The target is the BRCT domain of DNA ligase 3 from Dictyostelium discoideum: PSLPIFEDVNAVIDSKTIDQVDVKRLINSIKTMGGRVSDKWQQVGIGKTTHLICNGMSDLYLHVDRLGGTIVLPNWVDQCFGSDKLLPLHEDYI

The starting binder is an antibody Fv: VH: QVQLQQWGAGLLKPSETLSLTCAVYGGSYSSAYLSWIRQPPGKGLEWIGEITYSGSTYYNPSLKSRVTMSVDTSKNQFSLKVSSVTAADTAVYFCARDDIYNDEEDVWGKGTTVTVSS VL: QSVLTQPPSASGTPGQRVSISCSGSSSNIGNYVVWWYQQLPGTAPKLLIFDNNKRPSGVPDRFSGSKSGTSASLAISGLRSEDEADYYCAAWDLSTVIDVFGTGTKVTVL

Binder residues are marked HC (heavy chain) or LC (light chain) and numbered sequentially along each chain, while unmarked residues belong to the target. All structures and binding outcomes described here come from computational prediction, not from measurement.

The site is largely helical and rich in long polar and basic side chains. In the starting complex, K24 forms a salt bridge with HC E50 and lies against HC Y33, HC Y58 and LC W92. K31 pairs with HC D103 and hydrogen-bonds to the backbone of HC I100. CDR-H2 meets Q20, CDR-L3 covers R25, and CDR-L1 rests on N28 and F81. Each mutant is compared with its parent, the best design up to that point.

## Mutant 1: HC I100L

HC I100L, in CDR-H3, is predicted to destabilize the complex severely. The isoleucine hydrogen-bonds to K31 through its backbone, whereas the leucine mutant cannot be placed reliably on the target. Moving a side-chain branch may alter the loop's preferred shape, but there are no dependable contacts to confirm this. The starting design remains the parent.

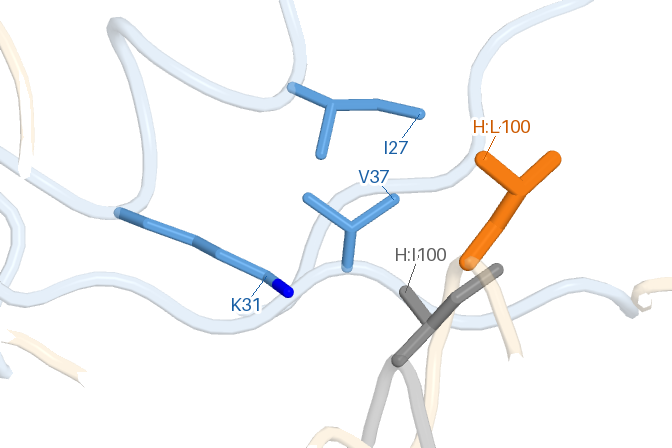
HC I100L is shown with target I27, K31 and V37, the old side chain in gray, the new one in orange and the target residues in blue. Throughout, dashed lines are the polar contacts of just the one model drawn; the text goes by what most predictions agree on, which may be fewer bonds.

## Mutant 2: LC Y32F

With LC Y32F, in CDR-L1, predicted affinity decreases sharply. The tyrosine lies against N28 and F81, and the phenylalanine mutant has no well-defined binding geometry. Only the hydroxyl is removed, which suggests that it matters, although the parent's contacts do not reveal why. Tyrosine stays.

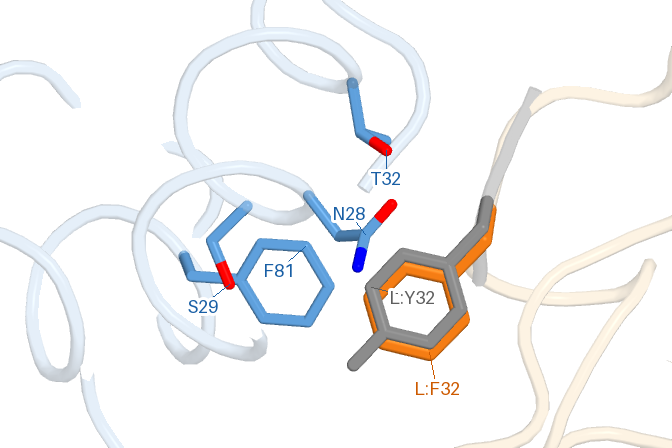
LC Y32F is shown beside target N28, S29, T32 and F81.

## Mutant 3: LC V97N

The CDR-L3 substitution LC V97N is computed to be favorable. Valine only grazes V21, while asparagine hydrogen-bonds to that residue's backbone, so a small amide appears to suit this spot better than a hydrocarbon. Elsewhere, HC S31 meets D39, the HC T57 backbone bonds to Q20, and HC Y58 adds packing against Q20. This mutant becomes the parent.

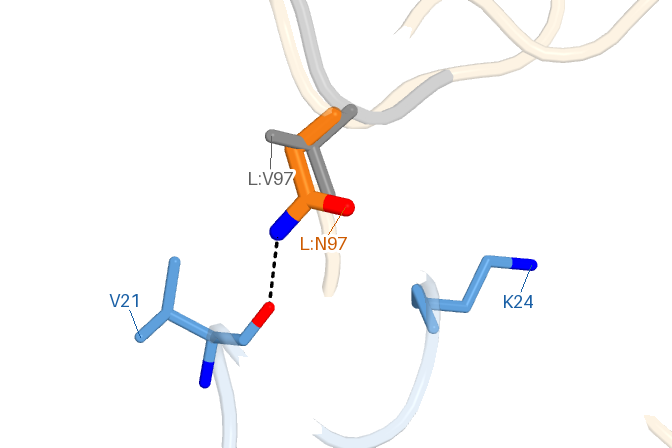
LC V97N is shown with target V21 and K24.

## Mutant 4: HC I100L

Made in the parent carrying LC N97, HC I100L is inferior by the score. The backbone hydrogen bond to K31 disappears, leaving leucine in marginal contact with K31 and the strand residues R36 and V37. LC N97 also loses its bond to V21, so the cost seems to extend beyond CDR-H3. The substitution is not kept.

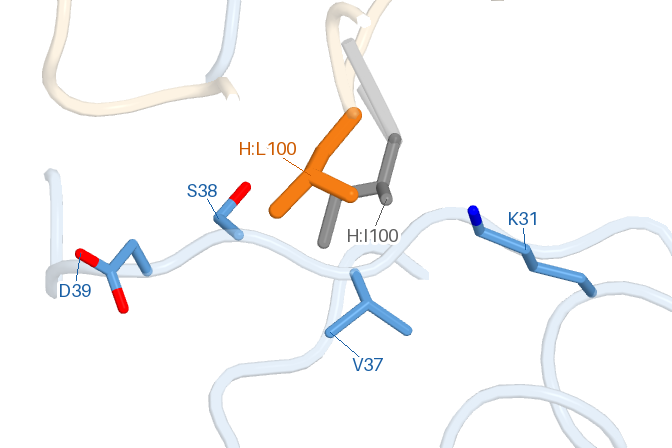
HC I100L is shown near target K31, V37, S38 and D39, with the old binder laid onto the new pose.

## Mutant 5: LC V33L

LC V33L, in CDR-L1, is predicted to stabilize the complex greatly. Valine touches T32 and bonds to it through the backbone. Leucine gives up that bond but packs against both T32 and K31. Its extra reach probably lets it cover the hydrocarbon part of the lysine, a useful nonpolar surface despite the charged tip. LC L33 joins LC N97 in the parent.

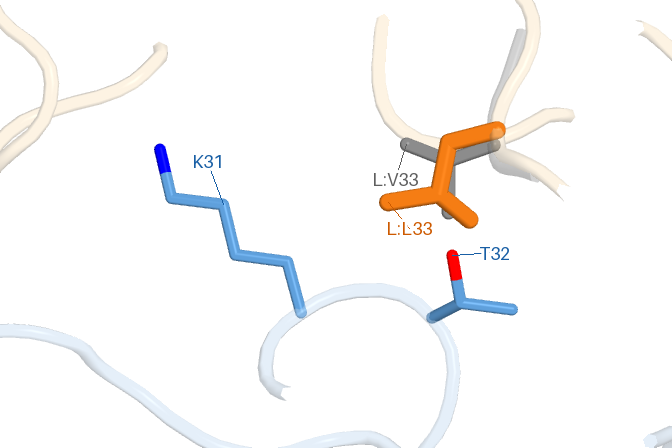
LC V33L is shown next to target K31 and T32.

## Mutant 6: LC N97L

The LC N97L mutant is much less likely to bind, by the model. Leucine rests against V21 but cannot reproduce the asparagine's hydrogen bond to the target backbone. Because the two side chains are similar in size, the loss of polarity is a likely cause. Asparagine is retained.

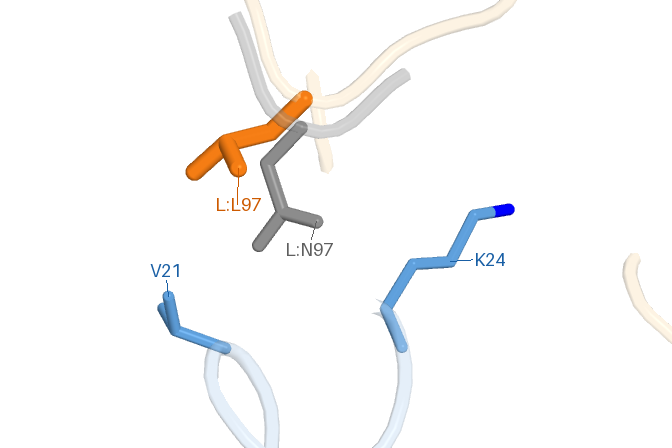
LC N97L is shown alongside target V21 and K24.

## Mutant 7: LC Y32K

LC Y32K is computed to be highly unfavorable. The ring that lies on N28 and F81 is gone, and no trustworthy arrangement of the complex emerges. A positive charge may be unwelcome near this basic surface, but neutral phenylalanine also fares badly, suggesting a need for tyrosine's ring and hydroxyl together. The parent is unchanged.

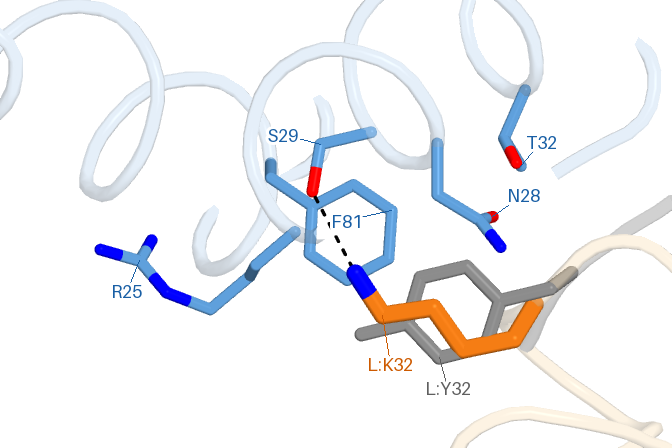
LC Y32K is shown with target R25, N28, S29, T32 and F81.

## Mutant 8: HC Y58H

Predicted affinity decreases steeply with HC Y58H, in CDR-H2. Tyrosine hydrogen-bonds to the Q20 backbone and packs against Q20 and K24, whereas histidine merely brushes Q20 and V21. The bond from LC N97 to V21 is lost too. The smaller ring is probably too short to combine packing with hydrogen bonding here, and tyrosine stays.

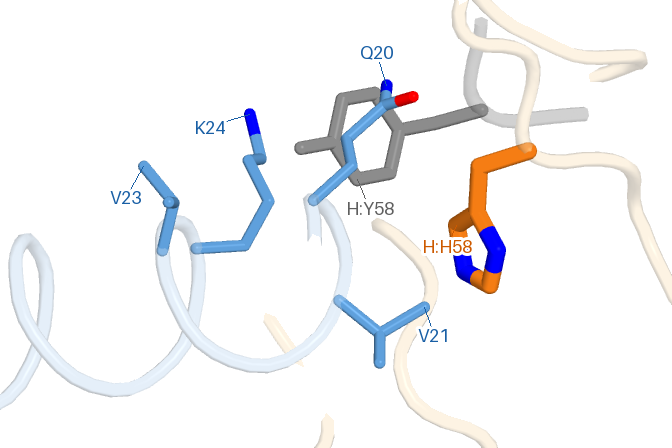
HC Y58H is shown near target Q20, V21, V23 and K24.

## Mutant 9: LC W92S

LC W92S, in CDR-L3, is far inferior by the score. Tryptophan spreads across K24, R25 and N28, while serine makes no lasting contact. The binder shifts, with HC Y33 and HC T52 engaging Q20 as HC T57 and HC Y58 lose their hydrogen bonds to it. The broad indole seems to hold the antibody in register on the helix, and it is retained.

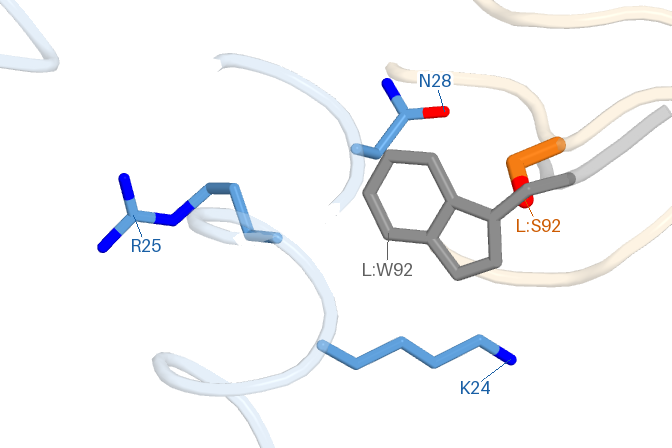
LC W92S is shown with target K24, R25 and N28.

## Mutant 10: LC L33A

LC L33A is predicted to destabilize the complex markedly. Where leucine covers K31 and T32, alanine scarcely reaches T32. Together with the valine result, this suggests that the position rewards a side chain long enough to meet K31. The parent keeps leucine.

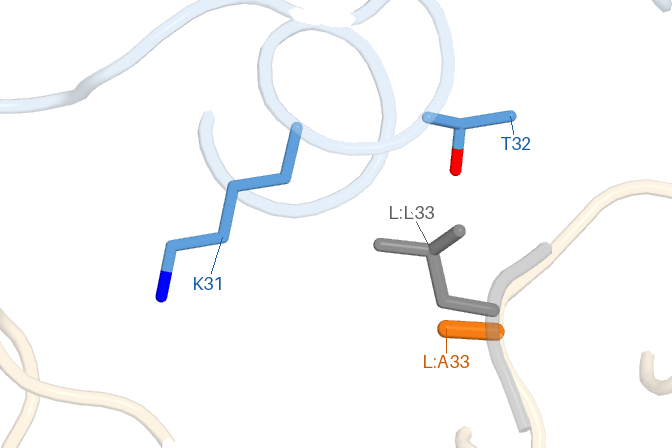
LC L33A is shown beside target K31 and T32.

## Mutant 11: HC I100L

When HC I100L is made alongside both LC L33 and LC N97, predicted affinity increases. Leucine preserves the backbone bond to K31 and adds packing against I27, V37, S38 and D39. HC Y101 trades its contacts with V37 and D39 for packing and a backbone hydrogen bond at R36. HC S30 gains a bond to D39, while HC Y33 loses its packing on K24.

This parent differs from that of mutant 4 only by LC V33L, so the reversal depends on that substitution. Perhaps LC L33 steadies K31 and allows CDR-H3 to settle between helix and strand. HC L100 is carried forward.

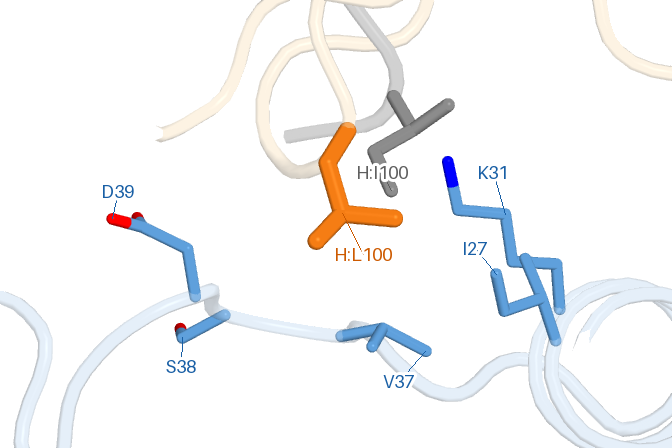
HC I100L is shown among target I27, K31, V37, S38 and D39.

## Mutant 12: LC N97W

By the model, LC N97W makes the antibody far less likely to bind. In the current parent, asparagine bonds to the V21 backbone and also touches K24, but tryptophan offers only packing on V21. The binder moves, HC S30 and HC S31 release D39, and HC T57 loses its bond to Q20. The indole is probably too bulky for this space and is not kept.

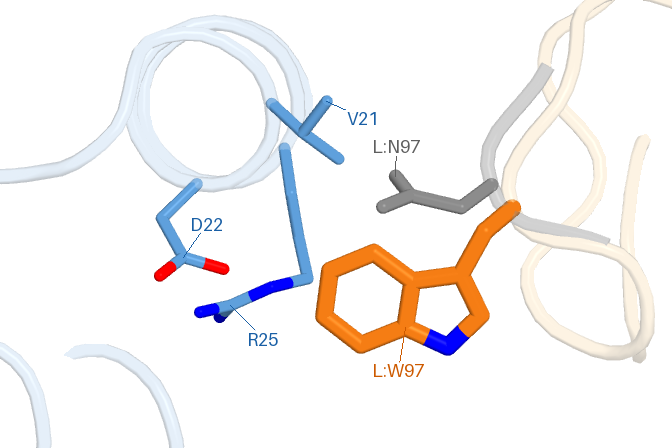
LC N97W is shown near target V21, D22 and R25, with the old binder laid onto the new pose.

## Mutant 13: LC N97E

LC N97E is computed to be strongly unfavorable. Glutamate makes only glancing contact with V21, loses the asparagine's packing on K24 and forms no salt bridge in return. Its carboxylate cannot donate a hydrogen bond to a backbone carbonyl, which may explain why the nearby positive charge is not enough. HC S30 and HC S31 again let go of D39. The parent stands.

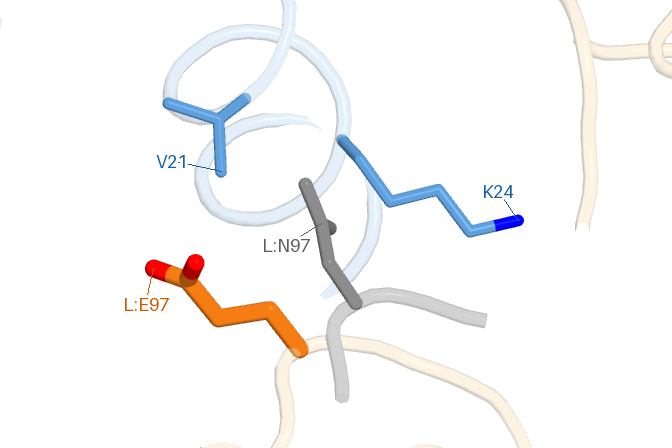
LC N97E is shown with target V21 and K24.

## Mutant 14: LC N31Y

The CDR-L1 substitution LC N31Y brings a large decrease in predicted affinity. Tyrosine keeps the asparagine's contact with F81, reaches P1 and adds a backbone hydrogen bond to T32. However, the binder shifts, and HC S30, HC S31 and HC T57 lose their holds on D39 and Q20. The local gains apparently come at the expense of the heavy chain's fit, so asparagine stays.

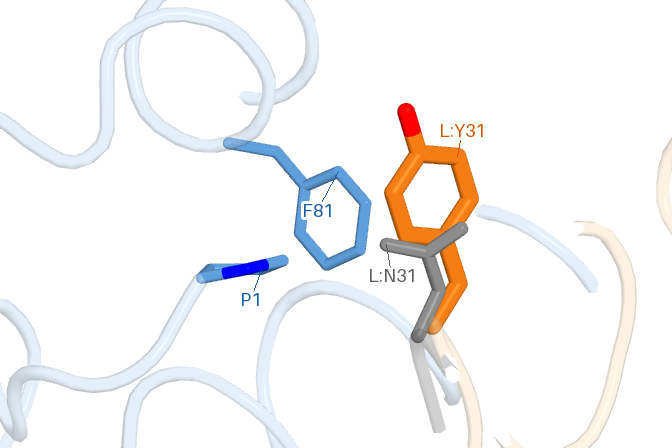
LC N31Y is shown next to target P1 and F81.

## Mutant 15: HC Y33I

HC Y33I, in CDR-H1, is predicted to destabilize the complex substantially. The tyrosine only skims K24 and I27 in this parent, and isoleucine instead contacts Q20 in a displaced complex. HC Y58 gains a bond to D19, but HC S30 and HC S31 leave D39 and HC T57 loses its bond to Q20. The ring may support the arrangement of the binding loops despite its slight direct contact. It is retained.

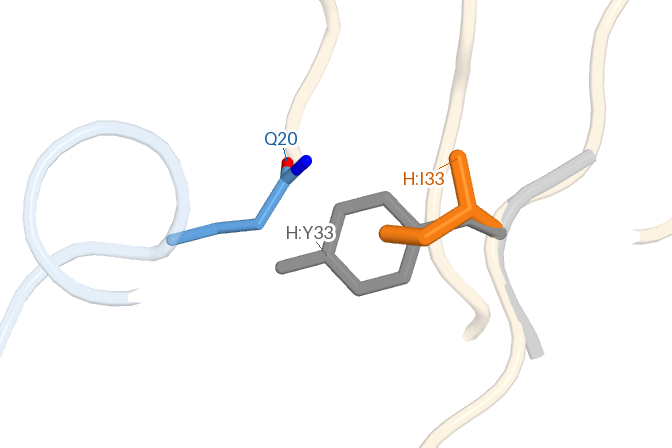
HC Y33I is shown beside target Q20, with the old binder laid onto the new pose.

## Mutant 16: LC N97V

LC N97V, which restores the starting residue, is inferior by the score. Valine packs against V21 and K24 but lacks the hydrogen bond to the V21 backbone, and HC Y101 loses its bond to R36. The amide thus appears to contribute something that packing alone does not replace. Asparagine remains.

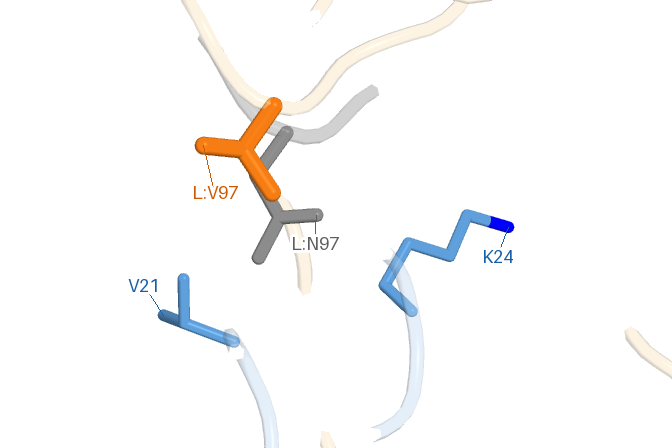
LC N97V is shown alongside target V21 and K24.

## Mutant 17: HC S56I

HC S56I, in CDR-H2, leaves predicted affinity essentially unchanged. Serine and isoleucine both rest against Q20, suggesting that this contact neither needs a hydroxyl nor profits from added hydrocarbon. The parent keeps serine.

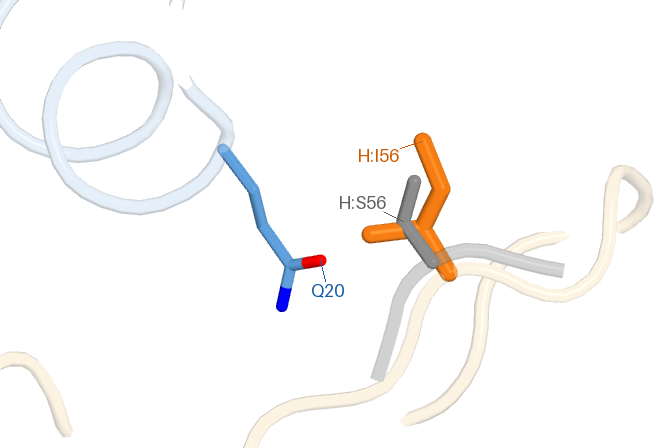
HC S56I is shown with target Q20.

## The resulting design

The best design is mutant 11, which carries HC I100L, LC V33L and LC V97N. It is far superior to the start by the score, and its interface is modelled with confidence.

Its sequence is: VH: QVQLQQWGAGLLKPSETLSLTCAVYGGSYSSAYLSWIRQPPGKGLEWIGEITYSGSTYYNPSLKSRVTMSVDTSKNQFSLKVSSVTAADTAVYFCARDDLYNDEEDVWGKGTTVTVSS VL: QSVLTQPPSASGTPGQRVSISCSGSSSNIGNYLVWWYQQLPGTAPKLLIFDNNKRPSGVPDRFSGSKSGTSASLAISGLRSEDEADYYCAAWDLSTNIDVFGTGTKVTVL

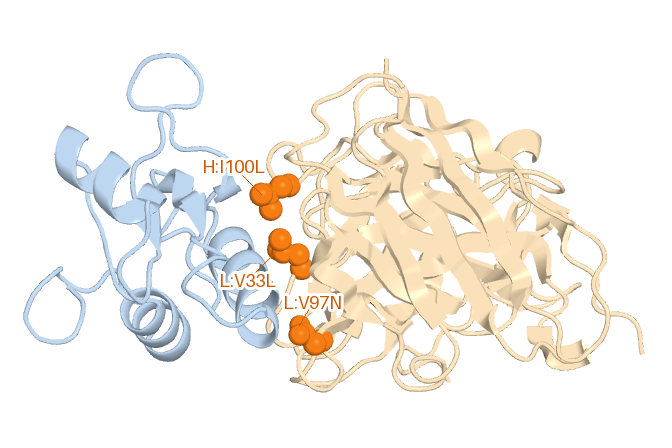
The whole final complex is shown with the target in pale blue, the binder in pale orange and the side chains that differ from the start as orange spheres.

## What the target wants

The predictions favor a binder that packs along the target's long helical side chains. Tryptophan at LC 92 spans K24, R25 and N28, tyrosine at HC 58 covers Q20 and K24, and tyrosine at LC 32 meets N28 and F81. Acidic HC E50 and HC D103 pair with K24 and K31, although no mutant tests them.

Around K31, the favored side chains are aliphatic. Leucine at LC 33 reaches both K31 and T32. Leucine at HC 100 extends the interface to I27 and the stretch from V37 to D39, but is favorable only in the parent that already has LC L33. Near V21, the preference is for a compact hydrogen-bonding partner for the backbone, supplied by asparagine at LC 97. HC 56 is more permissive, accepting serine or isoleucine.

The predictions argue against nonpolar, bulky or acidic residues at LC 97, against shortening LC L33, LC W92 or HC Y58, and against replacing LC Y32 or HC Y33. They also disfavor tyrosine at LC 31, where extra local contact accompanies a poorer overall fit. The favored design keeps the heavy chain seated at both Q20 and D39 while the light chain covers the helix.